# A nanobody against an Actinomycetes peptidase inhibitor

The surface this nanobody covered had two parts: a pair of strands joined by a short turn, and a loop rich in aspartate. Both belonged to the target, an Actinomycetes protein of peptidase inhibitor family I36.

Target: MRLRTTAAAALGALALIVSLPGSASAADGDFVYTYTTSHGYRQTVALLDPPSRECVTLPGLADPDTSDPADTPSNNTGSTATVFTGPDCDGAHYTLRPNGGHASSRLKLRSVVFS

Starting nanobody: EVQLVESGGGLVQPGGSLRLSCAASGFTFDVLAYGWFRQAPGQEREFVAAIFVRRGKTDYSDSAEGRFTISRDNAKNTVYLQMNSLKPEDTGVYFCARRAIRSILGGYDVWGQGTQVTVSS

In silico complex, binder last:
Amino acid sequence: MRLRTTAAAALGALALIVSLPGSASAADGDFVYTYTTSHGYRQTVALLDPPSRECVTLPGLADPDTSDPADTPSNNTGSTATVFTGPDCDGAHYTLRPNGGHASSRLKLRSVVFS
Amino acid sequence: EVQLVESGGGLVQPGGSLRLSCAASGFTFDVLAYGWFRQAPGQEREFVAAIFVRRGKTDYSDSAEGRFTISRDNAKNTVYLQMNSLKPEDTGVYFCARRAIRSILGGYDVWGQGTQVTVSS
């Protein structure tokens, strides 16, 4: 999340205060999903302590011409996971509760953000 | 209903070459990729090569990389596997398979009957 603060003084300088999220900010726990590799095999992946408030496009799953979306997500992090049908947190979305929110293979995803 | 028929298998000496063909018929407009797989007796079927139809991107197993080339003739609905520098380890039944766009089941869901490749001195 980007915080933007603009202050204007009648006689003086514009002050810009920018708060940046910490680079070590992460959702504690793992986020699990399943996908079909380029070779056609089913593979289960865990994202360990994924970054918070940053869109994560699932590795290798951005291009619909060379991949299927992942499915069967399980959010075992302490943060809310919002999953998206497209890469770069684009498209339709669905929210998974912290500490065990999950869905079946019918829920398709290519990206996720934790908040 | 896509149907896949493989041909071109046979007996070849080590170091030799073969070209396999996979003729696809039926509804071929919904195809994401075609693949070649092989299976030796007593072993699980293993991936060899894939070609993604829309961009022509190819992918190979480690054992096939540099020796095999997958290609496609869109006008004939035919997929090829050119196999060079063949080794005895390449012996097996080679299957062509189809992977549909947006398949809910995922993976390769239509398979041919297979063609035998034997690499022997």

Every structure and outcome here was computed, and none was measured in a laboratory. Numbering runs sequentially along each chain, without an antibody scheme.

At the start, the binder's R54, R55 and R99 paired with the target's aspartates, while binder residues F47, F52, D59 and Y108 gathered around the turn. Each round mutated the current lead, the best design so far.

## Round 1: F52E

The F52E variant was predicted to bind less avidly than the starting design. In the binder's CDR2, F52 had rested against target S38 and T66, and with glutamate no reliable pose emerged. Losing the ring probably cost packing, and a negative charge may have clashed with the acidic loop.

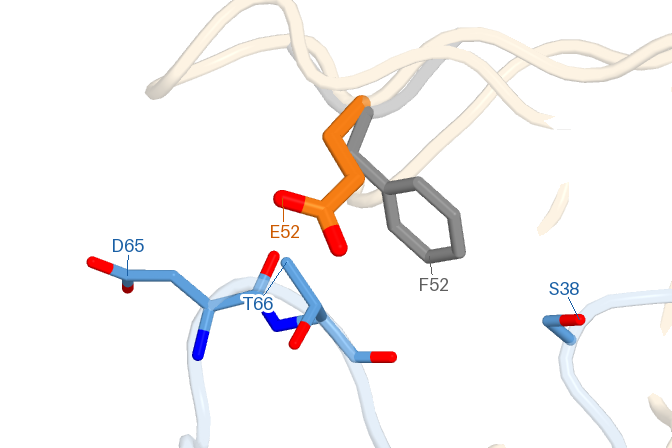
F52E laid onto the earlier pose, with the old side chain gray, the new one orange, and target S38, D65 and T66 blue. Each close-up shows one of several predicted models, with close polar atoms joined by dashes; the discussion ignores those that don't recur across predictions.

## Round 2: Y108L

In mutant Y108L, predicted binding was diminished. This CDR3 tyrosine had lain against target G40, and the leucine variant could not be placed with confidence. Glycine leaves the backbone exposed, which a flat ring may cover better than a branched side chain.

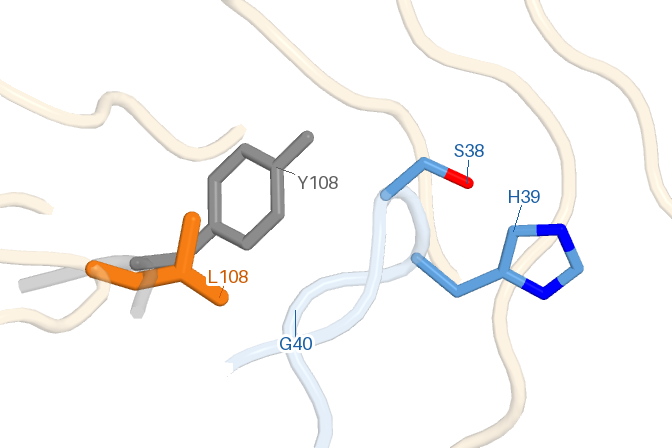
Y108L on the earlier pose, beside target S38, H39 and G40.

## Round 3: F52W and Y108T

In silico, affinity with F52W and Y108T declined relative to the starting design. The original rings had met target S38, T66 and G40, and the variant's placement was uncertain. Tryptophan may have been too bulky, or threonine too small, but their effects could not be separated.

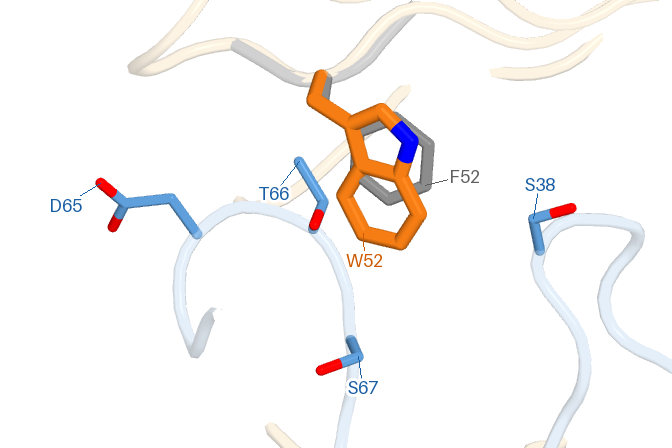
F52W on the earlier pose, with target S38, D65, T66 and S67.

## Round 4: R54E, D59G and Y108V

For R54E, D59G and Y108V, the computed verdict was an impaired binder, with no dependable pose. Binder R54 had formed a salt bridge with target D65, which glutamate would tend to repel. Also gone were the side chains that hydrogen-bonded to target S38 and H39 and covered G40, so any of the three could have mattered.

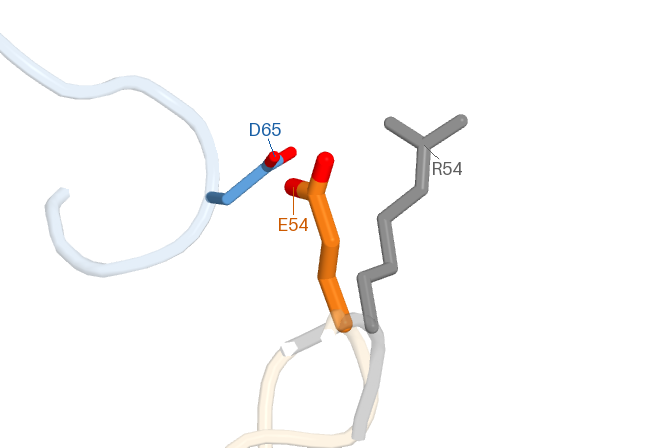
R54E on the earlier pose, next to target D65.

## Round 5: G106P

The predicted consequence of G106P for complex formation was a gain. In CDR3, glycine had only grazed target T36, whereas proline settled against target R42. Its ring added packing surface and may also have stiffened the loop. This variant became the current lead.

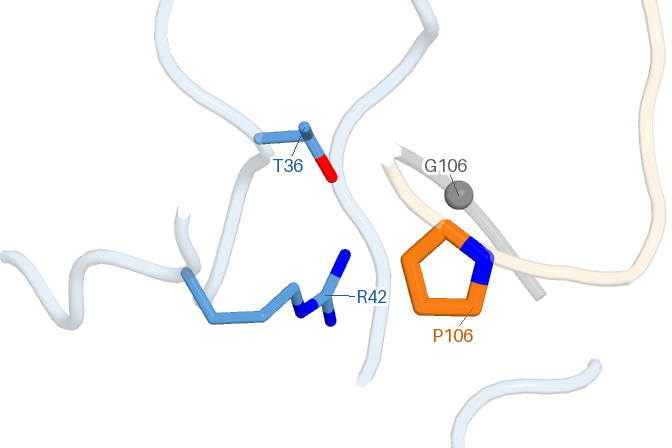
G106P with target T36 and R42.

## Round 6: R99A, A100S and G107T

With R99A, A100S and G107T, the complex was expected to be far less stable than the lead's, and no convincing pose appeared. Binder R99 had hydrogen-bonded to the backbone of target T36 and T37 and paired with D68. The other two positions made only glancing contact, leaving the lost arginine as the likeliest, though unproven, cause.

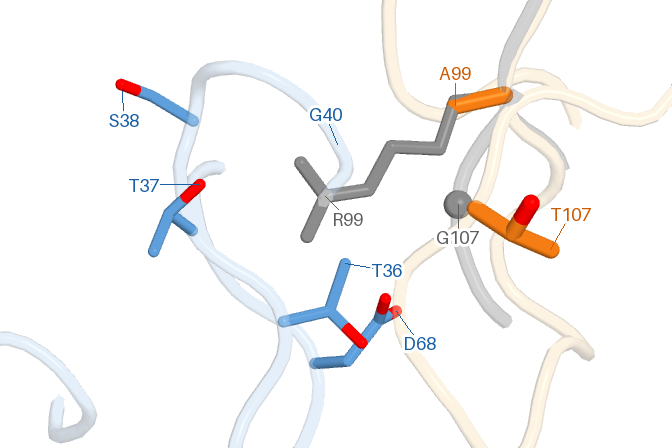
R99A and G107T on the earlier pose, with target T36, T37, S38, G40 and D68.

## Round 7: A100G and I101W

The variant with A100G and I101W was predicted to bind far less avidly than the lead. Binder A100 had just brushed target D68, and I101 had no lasting contact, yet the variant lacked a reliable pose. The contacts did not explain the drop.

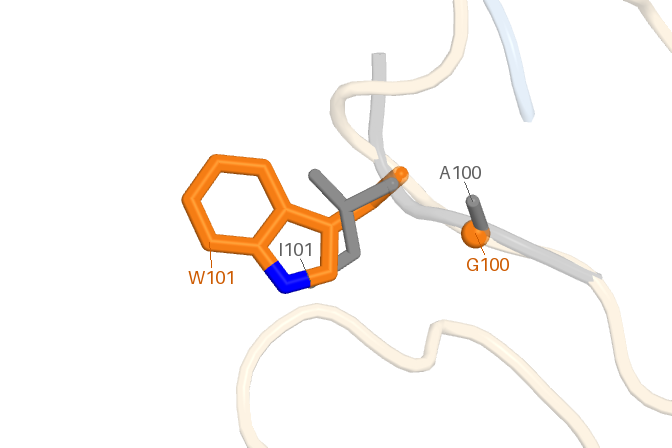
I101W and A100G on the earlier pose, with no target residue close enough to draw.

## Round 8: D30S, R55G and I104R

In the mutant carrying D30S, R55G and I104R, modelled binding was sharply diminished and the pose uncertain. Binder R55 had formed salt bridges with target D63 and D65, while D30 and I104 had no consistent partners. Removing that positive charge was the plausible cause, although it was not tested alone.

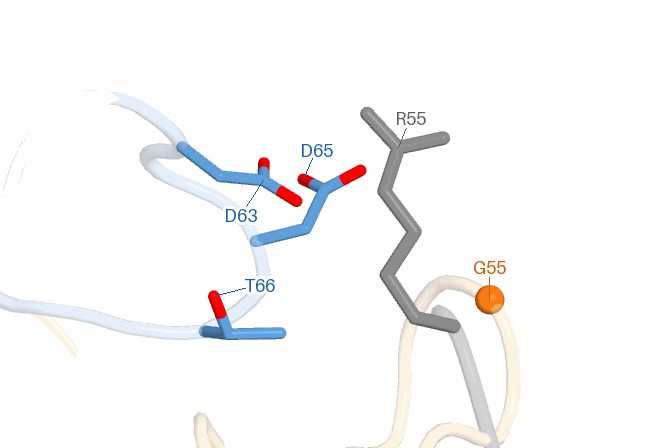
R55G with target D63, D65 and T66.

## Round 9: R55F and G107T

In silico, affinity with R55F and G107T fell far below the lead's, with no trustworthy pose. Phenylalanine offered bulk but no charge for target D63 and D65, again suggesting a need for the salt bridges. G107T, shared with round 6, could also have contributed.

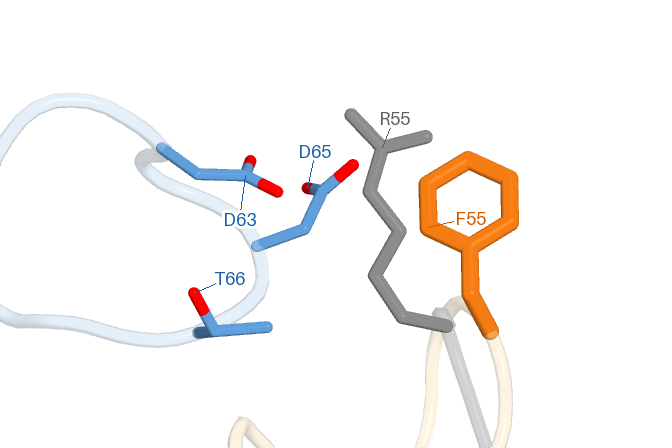
R55F on the earlier pose, beside target D63, D65 and T66.

## Round 10: Y108F

For Y108F, the computed verdict was a roughly equivalent binder. Phenylalanine gave up tyrosine's hydrogen bond to the backbone of target S38, but still covered G40 and also met H39. Set beside the leucine result, this suggested that the ring mattered more than the hydroxyl. The lead kept Y108.

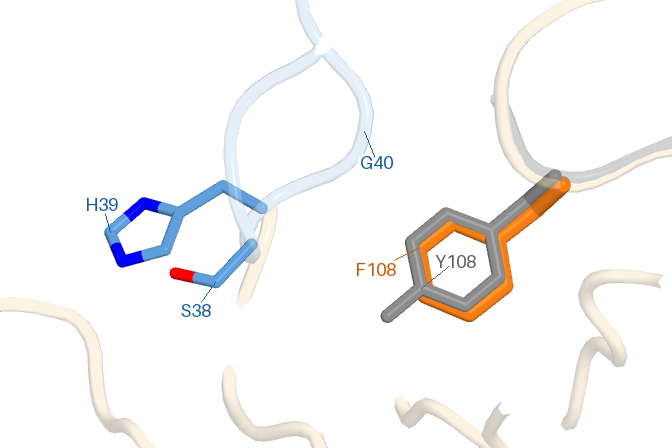
Y108F with target S38, H39 and G40.

## Round 11: I101W and S103A

Together, I101W and S103A brought a predicted gain in complex formation. Neither CDR3 position had engaged the target steadily. Now W101, whose ring carries an NH donor, hydrogen-bonded to the backbone of target P64, and binder P106 reached target D68. A103 still had no regular partner, but may have helped indirectly. Both mutations were carried forward.

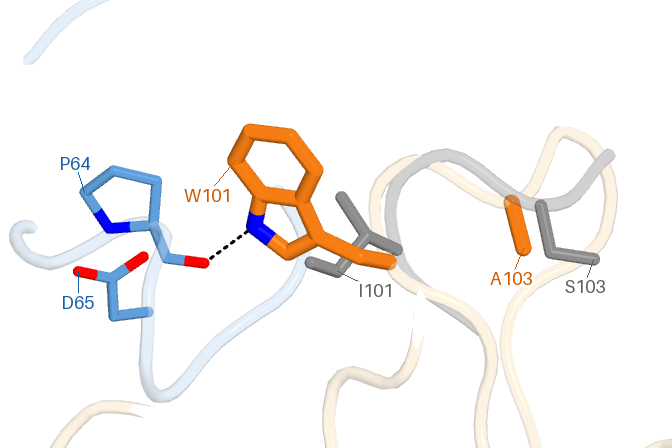
I101W and S103A with target P64 and D65, the old binder laid onto the new pose.

## Round 12: Y34I

Once the binder acquired Y34I, the complex was expected to be more stable. Neither residue at this CDR1 position held a steady target contact. Meanwhile, binder W101 traded its bond to target P64 for packing against D65, so the smaller side chain may have let CDR3 resettle. Y34I joined the lead.

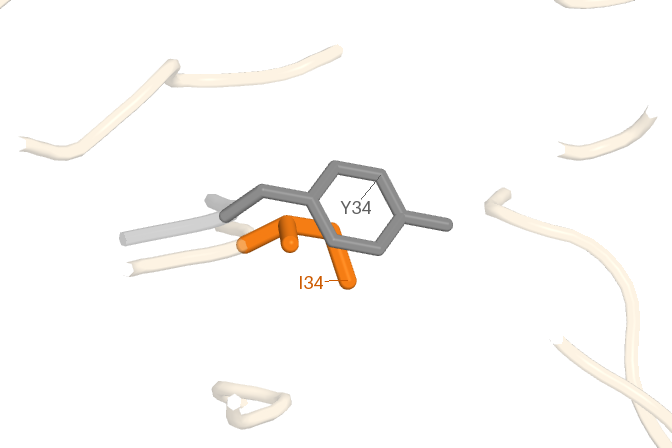
Y34I, with no target residue near enough to show.

## Round 13: A100G, R102Y and L105P

The variant with A100G, R102Y and L105P was predicted to bind more avidly, and became the current lead. Binder position 100 still skimmed target D68, 102 lost its faint contact there, and 105 remained unengaged.

Elsewhere, binder R99 gained a hydrogen bond to the backbone of target S38, and P106 again met target R42. Binder K57 and I104 let go of target T66 and K108, respectively. CDR3 had perhaps changed shape, though no single mutation could be credited. The lead now held both mutations from round 7, suggesting that their effect depended on the surrounding residues.

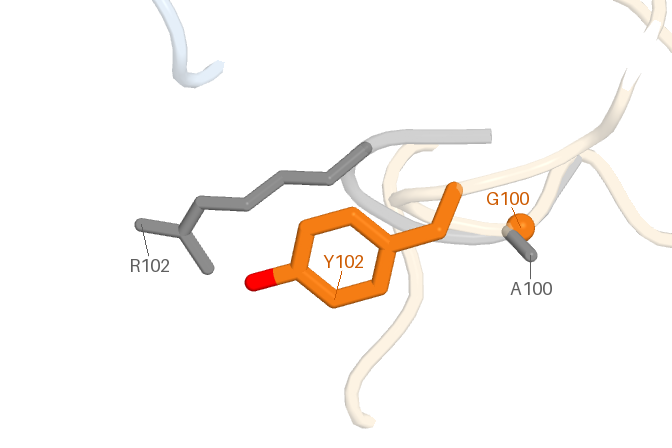
A100G and R102Y, with no target residue within drawing distance.

## Round 14: P106S

In mutant P106S, predicted binding was diminished. Proline had pressed against target R42 and D68. Serine kept the D68 contact and hydrogen-bonded to target T36, R42, P69, D71 and K108. Other binder residues gained contacts too, although W101 lost target D65. The added bonds apparently did not repay the loss of proline's rigidity or packing.

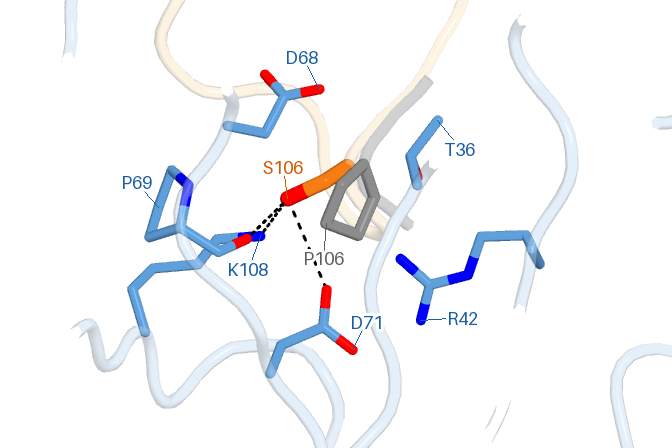
P106S with target T36, R42, D68, P69, D71 and K108, the old binder laid onto the new pose.

## Round 15: D59I and P106E

In silico, affinity with D59I and P106E declined steeply from the lead's, leaving no credible pose. Isoleucine could not reproduce aspartate's hydrogen bonds to target S38 and H39, and glutamate brought negative charge to a position that had touched target D68. Either could have hurt.

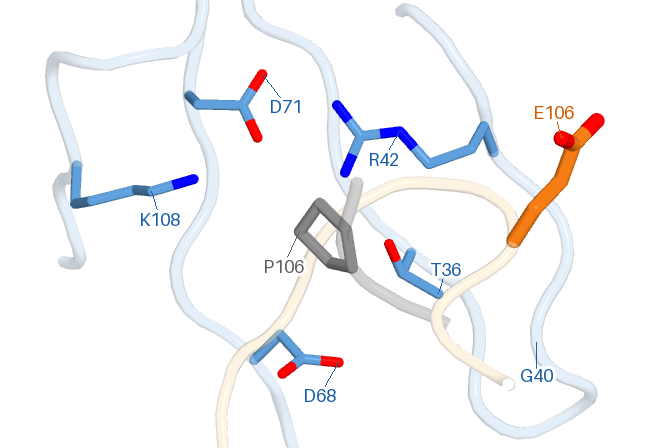
P106E on the earlier pose, with target T36, G40, R42, D68, D71 and K108.

## Round 16: F52N, R55K and D59N

For F52N, R55K and D59N, the computed verdict was a severely impaired binder that could not be reliably placed. The ring against target S38 and T66 was gone, as was the carboxylate beside target H39. Lysine kept a positive charge for target D63 and D65, but that was not enough in this combination.

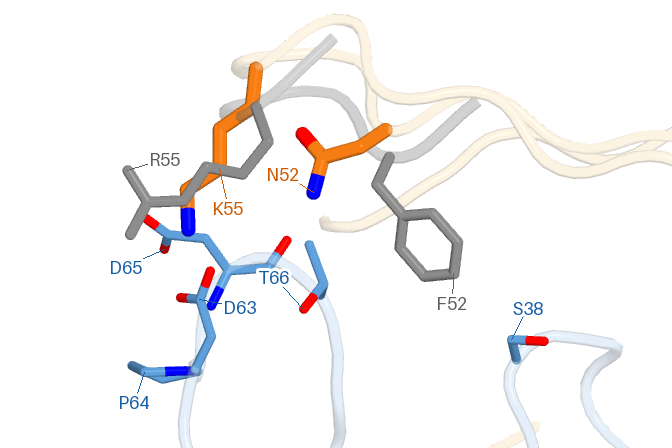
R55K and F52N on the earlier pose, with target S38, D63, P64, D65 and T66.

## The final design and what the predictions favored

The best design came from round 13 and was predicted to bind far better than the start, with a confidently modelled interface. It carried Y34I, A100G, I101W, R102Y, S103A, L105P and G106P.

Final nanobody: EVQLVESGGGLVQPGGSLRLSCAASGFTFDVLAIGWFRQAPGQEREFVAAIFVRRGKTDYSDSAEGRFTISRDNAKNTVYLQMNSLKPEDTGVYFCARRGWYAIPPGYDVWGQGTQVTVSS

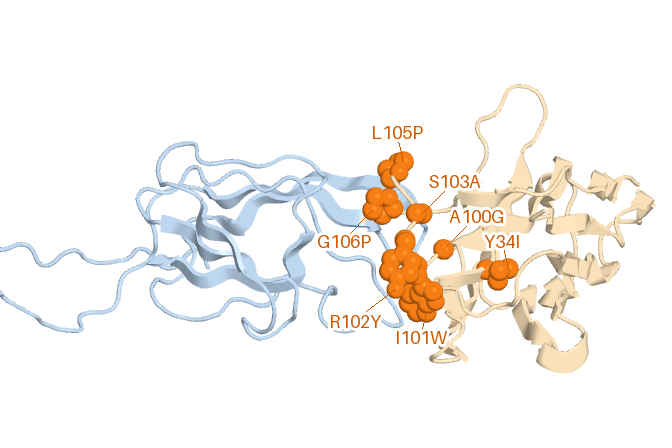
The final complex, with the target pale blue, the binder pale orange, and side chains changed from the start as orange spheres.

The predictions favored arginines at binder positions 54, 55 and 99, facing target D63, D65 and D68. Around the target's turn, they favored phenylalanine at binder position 52, a hydrogen-bonding aspartate at 59, and tyrosine or phenylalanine at 108. Binder L32 and F47 supplied further packing but were never varied. Proline at 106 and isoleucine at 34 each helped as single mutations, while tryptophan at 101 reached the acidic loop when its neighbors suited it.

The predictions argued against trading the rings at 52 and 108 for nonaromatic side chains, or P106 for a polar residue, even one offering more hydrogen bonds. They also disfavored combinations that removed the interface arginines or D59, and new negative charges beside the target's aspartates.